Student: The target is a lipoprotein from Pseudomonadota. Its sequence: MKTRTTSAWTALCGALALTLSGMAMAADHPLLEPGKAFVDSRGMTLYTYAEDEDGKSTCNADCAKNWPPLMANKGASDDGDWTVVSRDDGSLQWAYMGSPLYTYKADKKPGDTSGDGKKDNAWQVARPVED

The starting design is an 89-residue minibinder: GIVSVEFVTIFLNGEEISFEDLSETIREQIIEEVRENLIEFGYSEDEELEIIVEEISPEDYDYPGNFAAELKDENGETVYINVQYYVKQ

Co-folded model of the target and the binder:
Amino acid sequence: MKTRTTSAWTALCGALALTLSGMAMAADHPLLEPGKAFVDSRGMTLYTYAEDEDGKSTCNADCAKNWPPLMANKGASDDGDWTVVSRDDGSLQWAYMGSPLYTYKADKKPGDTSGDGKKDNAWQVARPVED
Amino acid sequence: GIVSVEFVTIFLNGEEISFEDLSETIREQIIEEVRENLIEFGYSEDEELEIIVEEISPEDYDYPGNFAAELKDENGETVYINVQYYVKQ
Repeated sequence: MKTRTTSAWTALCGALALTLSGMAMAADHPLLEPGKAFVDSRGMTLYTYAEDEDGKSTCNADCAKNWPPLMANKGASDDGDWTVVSRDDGSLQWAYMGSPLYTYKADKKPGDTSGDGKKDNAWQVARPVED
Repeated sequence: GIVSVEFVTIFLNGEEISFEDLSETIREQIIEEVRENLIEFGYSEDEELEIIVEEISPEDYDYPGNFAAELKDENGETVYINVQYYVKQ
């Protein structure tokens, strides 16, 4: 008999302090960086597209090749201003305040914002709504 | 030259999947897209760039990268790919 199975171990280490805070982190939604711009888990700038409708991406096919959607995992659920929306192909995308989120193919490293203002300002860096 | 790549997440038709569970046909196309991105963005000037898929220690990450594309599977059917990765040169 050798079938060494599974390790049902989760990252229990997080159970300490971070796990309590991190229970909400299971949503995997974007993070806020200093300077008030949203970024993905790698620190890459996120963008919104003015031609999108509330909860509906209009950036598909070649558009999505240049502006890769910020994918949400199956099982992700809404969390406050963060919602999960369905794309035309059935995949899931994160949205903020109803605006689907994207990265930009030409950004090379964290902090790059080369997509800001593209297509006559239709593409803009995603930022929190100020009070 | 030789460049190491670690795939962080890959979505195939909206479902997360590991690089090693992909078919060879799709893996080859993903590697070619990564090569094109590296060359296009100036991460490497060597057009004979060899890419090695492996785990990379976080302190060794040189650049993050990502792309989305329409690829063809082994039956010629269109599949939608969204990939995030790190590079070490």

Where does it sit?

Tutor: On a surface made mostly of loops, including the target's R42, M44, P68, P69, M71, K105 and K108. All structures and shifts in binding here are predictions, not measurements.

Student: What is the expected affinity change for the binder's N66L variant?

Tutor: A decrease. Binder N66, on strand 3, hydrogen-bonds to target T103. With leucine, no reliable pose emerges, perhaps because its similarly sized side chain cannot make that bond.

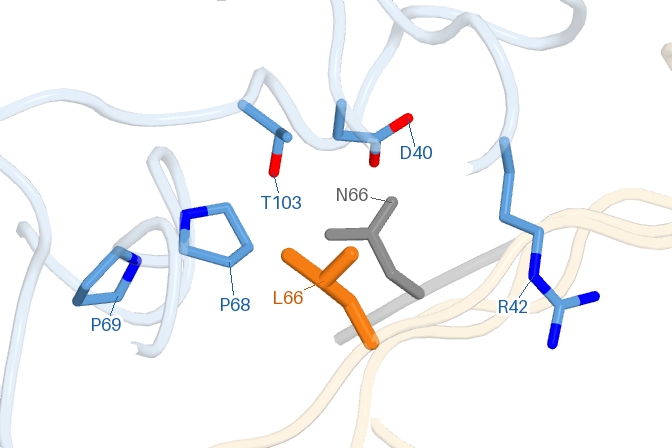
N66L near target R42, P68 and T103, with the old side chain gray, the new one orange and target residues blue. Only one of the repeated predictions is pictured each time, with dashes for its possible hydrogen bonds; the text counts only contacts that most of the models share.

Student: Does P64Y make this a better binder?

Tutor: Yes, it is predicted to, and it becomes the reference, the design we build on and compare against. On strand 3, proline rests against target R42, M44, K109 and P110. Tyrosine keeps the first two and adds a backbone-to-backbone hydrogen bond with target K108. Proline lacks a backbone NH, which may explain the gain. Binder Y63 also meets target K108, while binder Q84 leaves target R42.

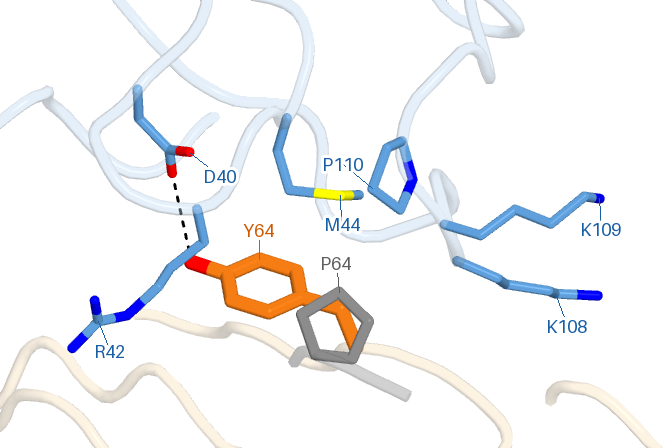
P64Y beside target R42, M44 and K108.

Student: Judge the N82S variant: does binding drop?

Tutor: Yes, predicted binding drops sharply. Binder N82, on strand 4, hydrogen-bonds to the backbone of target P69 and lies against target M71. Serine is probably too short to do both, and the binder's placement becomes uncertain.

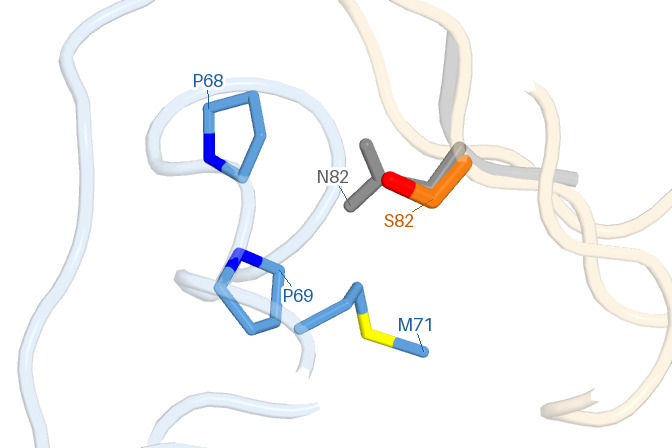
N82S with target P68, P69 and M71.

Student: Tell me if N66W compromises binding.

Tutor: Yes, computed binding is badly compromised. In this reference, the asparagine only grazes target P68, T103, Y104 and K105. Tryptophan yields no dependable pose, suggesting that light contact need not mean room for a large ring.

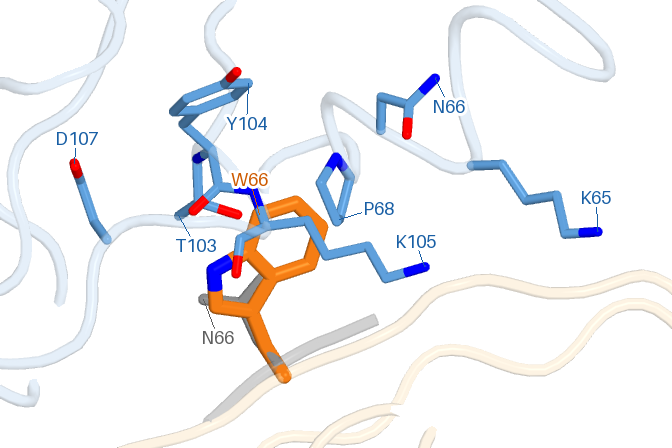
N66W laid onto the earlier design's pose, near target P68, T103, Y104 and K105.

Student: Does Q84Y confer improved recognition of the target?

Tutor: No, modelled recognition worsens greatly. Binder Q84, on strand 4, hydrogen-bonds to target D40. A rigid ring may not fit where the flexible amide does, though the variant's pose is too uncertain to tell.

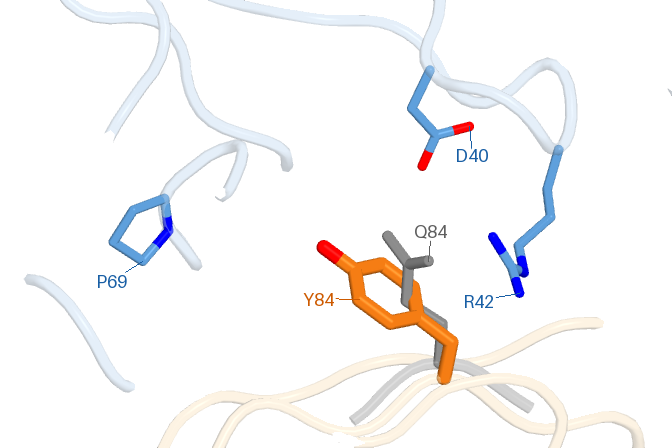
Q84Y beside target D40, R42 and P69.

Student: Does F11M improve binding?

Tutor: No, it makes predicted binding worse. Binder F11, on strand 1, lies against target M71 and N73. Methionine gives no trustworthy pose; although hydrophobic, it lacks the flat face this target loop seems to prefer.

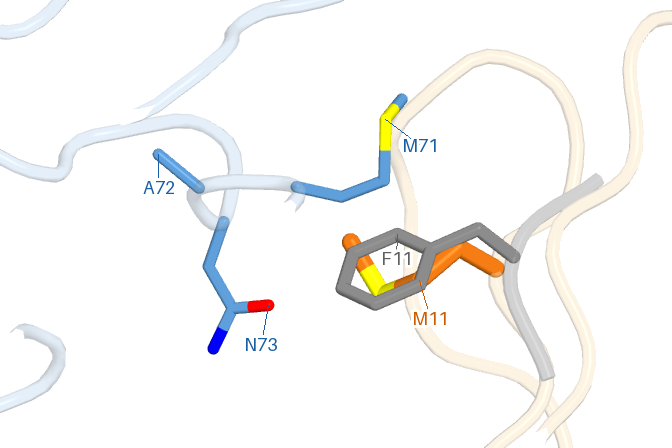
F11M against target M71, A72 and N73.

Student: What affinity change is expected for N37D?

Tutor: An increase, so this is the new reference. On helix 1, asparagine just brushes target K105. Aspartate settles against it and forms a salt bridge with target K108, although binder F41 loses its contact with target K105. Adding negative charge without extra length plausibly suits these lysines.

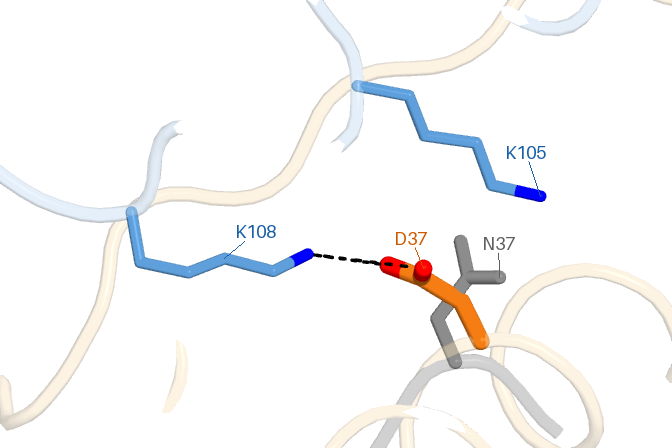
N37D with target K105 and K108.

Student: Does G65S make a better binder?

Tutor: No, a worse one, by prediction. Glycine, on strand 3, hardly reaches target K108, whereas serine hydrogen-bonds to it. Binder N66 gains packing against target P68, and binder E15 loses it against target K74. These contacts don't explain the decline; the backbone may need glycine's freedom.

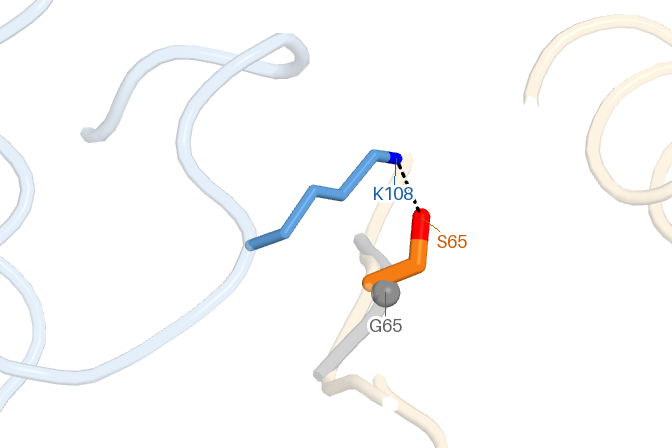
G65S beside target K108.

Student: Judge Y64F: does binding drop?

Tutor: No, computed binding climbs, and the change is carried forward. Phenylalanine keeps tyrosine's contacts and adds target K109 and P110, so in this particular design, shedding the hydroxyl may let the ring seat better. Binder F41, N66 and Q84 regain target K105, T103 and R42, respectively, while binder V8 and E15 lose packing against target R42 and K74.

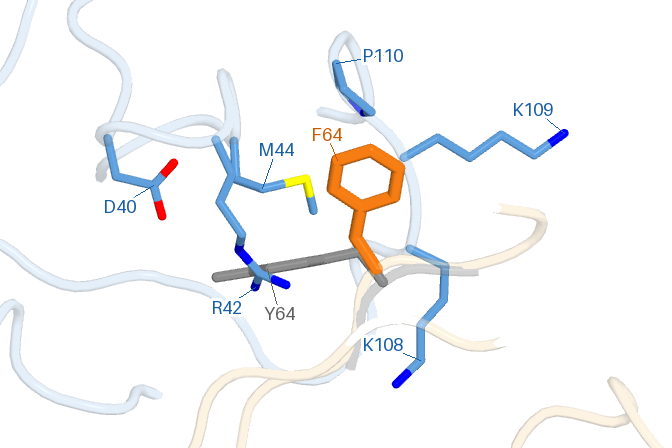
Y64F among target R42, M44, K108, K109 and P110.

Student: Tell me if D37E compromises binding.

Tutor: Yes, severely, in the prediction. Glutamate still touches target K105, but the salt bridge to target K108 is gone, the binder shifts, and its F67 leaves target K105. The charge is unchanged, so the extra methylene probably misplaces the carboxylate.

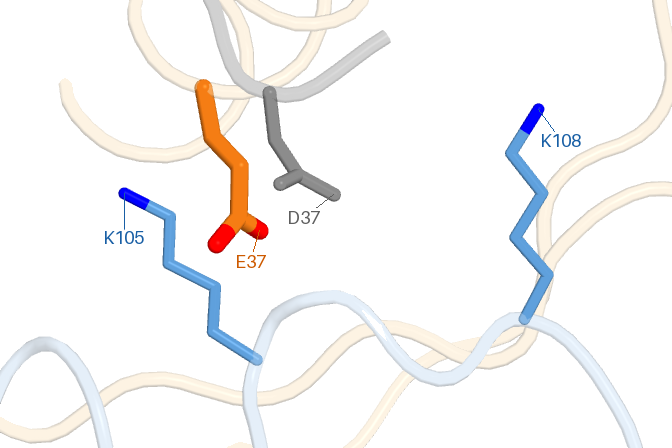
D37E near target K105 and K108.

Student: Does V8M confer improved recognition?

Tutor: No; predicted recognition is essentially unaffected, and the reference keeps valine. On strand 1, valine has no consistent target contact, while methionine reaches target R42. An added contact evidently need not help.

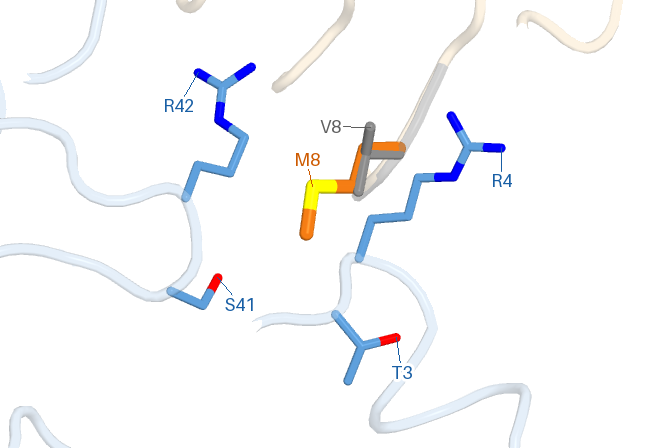
V8M near target S41 and R42.

Student: Does G65E improve binding?

Tutor: No, it makes modelled binding much worse. In this reference, the backbone of binder G65 hydrogen-bonds to target R42. With glutamate, the binder cannot be placed reliably. Lysines lie nearby on the target, but since serine also hurts, the likelier issue is that this spot has little room or backbone freedom to spare for a side chain.

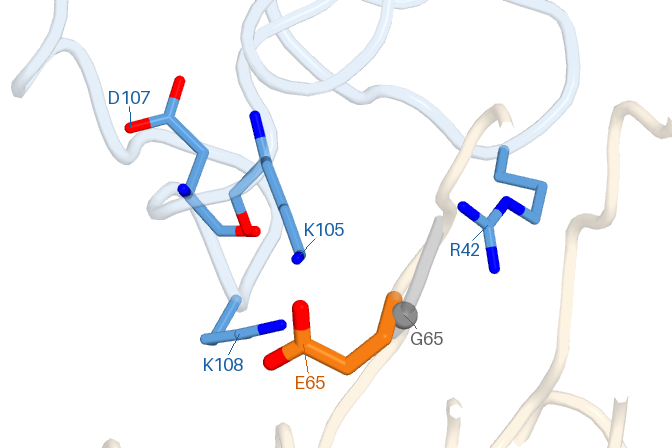
G65E laid onto the earlier design's pose, near target R42, K105, D107 and K108.

Student: What is the expected affinity change for E16Y?

Tutor: A decrease. This glutamate, in a binder loop, skims target N73, and tyrosine rests against it. But the pose moves: binder F11 loses target N73 and binder F64 loses target P110. Those losses may outweigh both the added packing and a new hydrogen bond from binder Q84 to target R42.

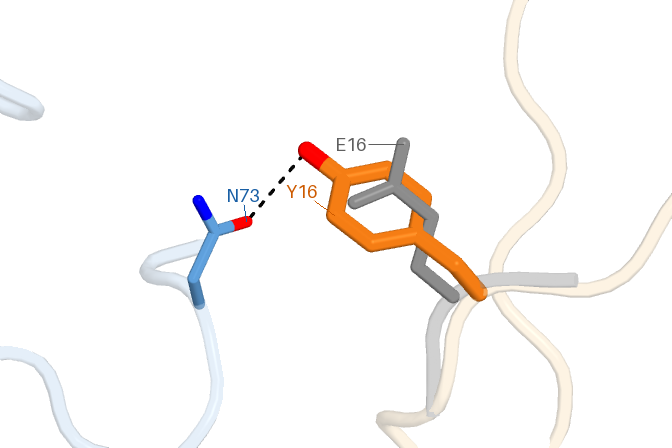
E16Y beside target N73.

Student: Does Y80H make this a better binder?

Tutor: No, it is predicted to be a worse one. On strand 4, both tyrosine and histidine lie against target D89, so the differences appear elsewhere. Binder D37 trades its packing against target K105 for a salt bridge, and binder V8 reaches target R42, but binder F41 and F64 lose target K105 and P110, respectively. The smaller ring may let the binder settle differently, though this mix of gains and losses gives no clear cause.

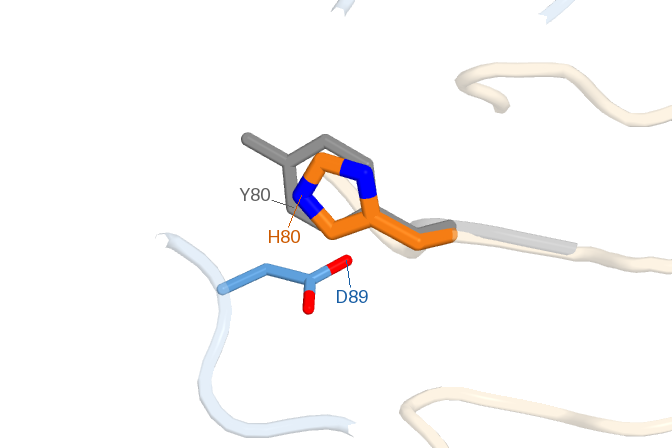
Y80H beside target D89, with the old binder laid onto the new pose.

Student: Judge the F67L variant: does binding to the target drop?

Tutor: No, predicted binding climbs, and this becomes the reference. On strand 3, phenylalanine leans on target K105, whereas leucine only brushes target P68. Its neighbour, binder N66, gains a hydrogen bond to target R42 and now rests against target T103 instead of hydrogen-bonding to it. The benefit may therefore be indirect, with the smaller side chain letting the strand adjust.

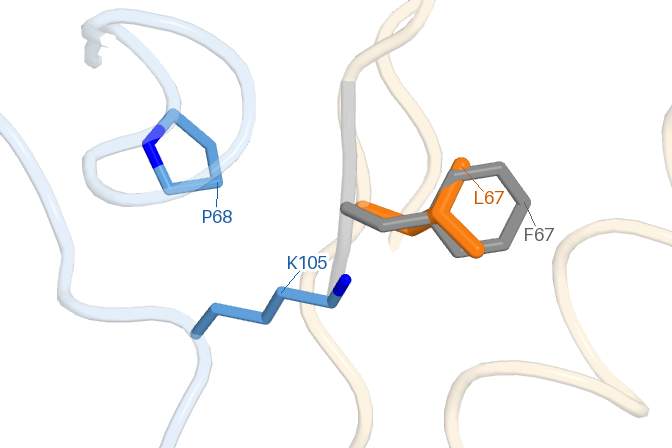
F67L near target P68 and K105.

Student: Tell me if F64Y compromises binding.

Tutor: No, computed binding is intact and about the same, so the reference keeps phenylalanine. Both rings contact target R42, M44 and P110, and both residues make the backbone hydrogen bond with target K108; tyrosine also touches target K109. Unlike in the earlier trial, tyrosine now reaches target P110, which suggests that the cost of its hydroxyl depends on the surrounding residues.

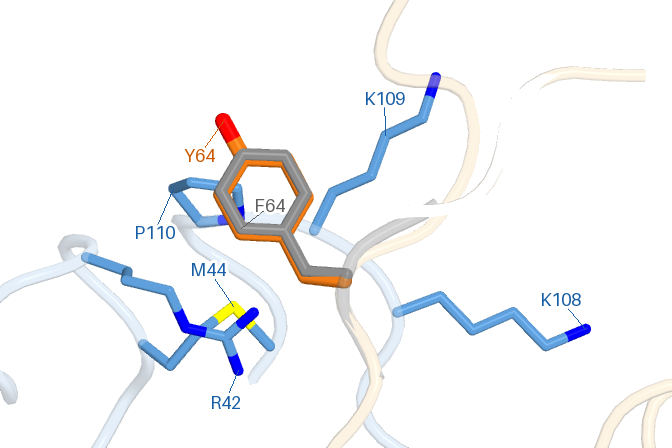
F64Y among target R42, M44, K108, K109 and P110.

Student: Does N66S confer improved recognition of the target?

Tutor: No, modelled recognition worsens greatly. The asparagine hydrogen-bonds to target R42 and sits against target T103, and serine leaves the pose in doubt. Serine is polar but probably too short. With leucine and tryptophan also faring worse, the position seems to need both asparagine's size and its amide.

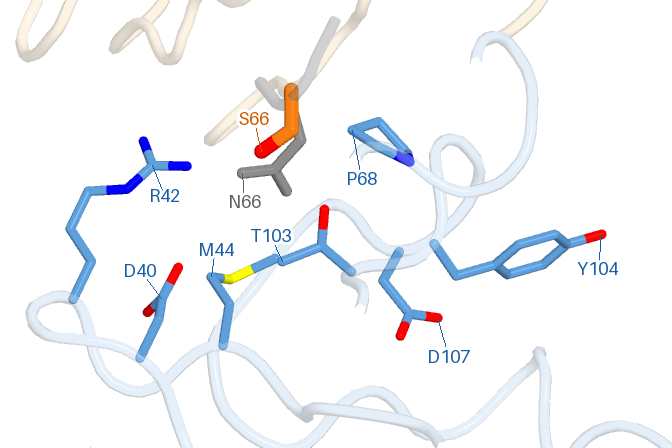
N66S laid onto the earlier design's pose, near target R42, P68 and T103.

Student: Which design comes out best overall?

Tutor: The one carrying N37D/P64F/F67L. It is predicted to bind far better than the start, and its interface is modelled with confidence. Its sequence: GIVSVEFVTIFLNGEEISFEDLSETIREQIIEEVREDLIEFGYSEDEELEIIVEEISPEDYDYFGNLAAELKDENGETVYINVQYYVKQ

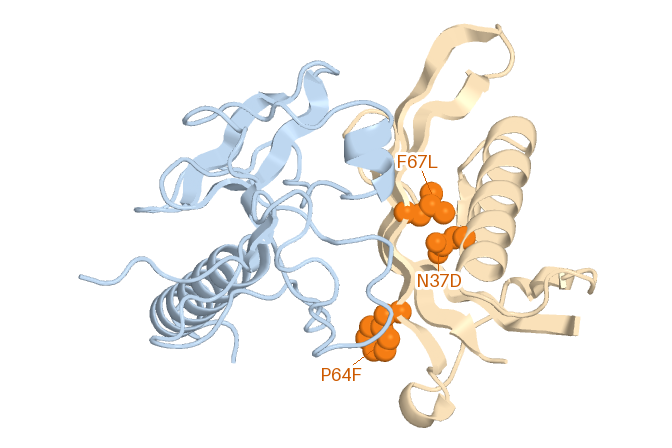
The whole final complex, with the target pale blue, the binder pale orange and the N37D/P64F/F67L side chains as orange spheres.

Student: So what does this target want from a binder?

Tutor: The predictions favor a strand 3 that fits closely against target R42 and K108. On the binder, that means an aromatic residue with a free backbone NH at 64, glycine at 65, asparagine at 66, and leucine over phenylalanine at 67. On helix 1, they favor aspartate at 37, whose short acidic side chain pairs with target K108.

The binder's other strands are best left with the aromatic F11 against target M71 and N73, Y80 against target D89, the N82 amide bonded to the backbone of target P69, and the flexible Q84 beside target R42.

Avoid proline at binder position 64, a side chain at 65, large rings at 66 or 84, and shortening either interface asparagine to serine. Even keeping the charge while adding length, as glutamate does at 37, is predicted to be costly. Nor is a new contact enough by itself: those made at binder positions 8, 16 and 65 bring no predicted gain.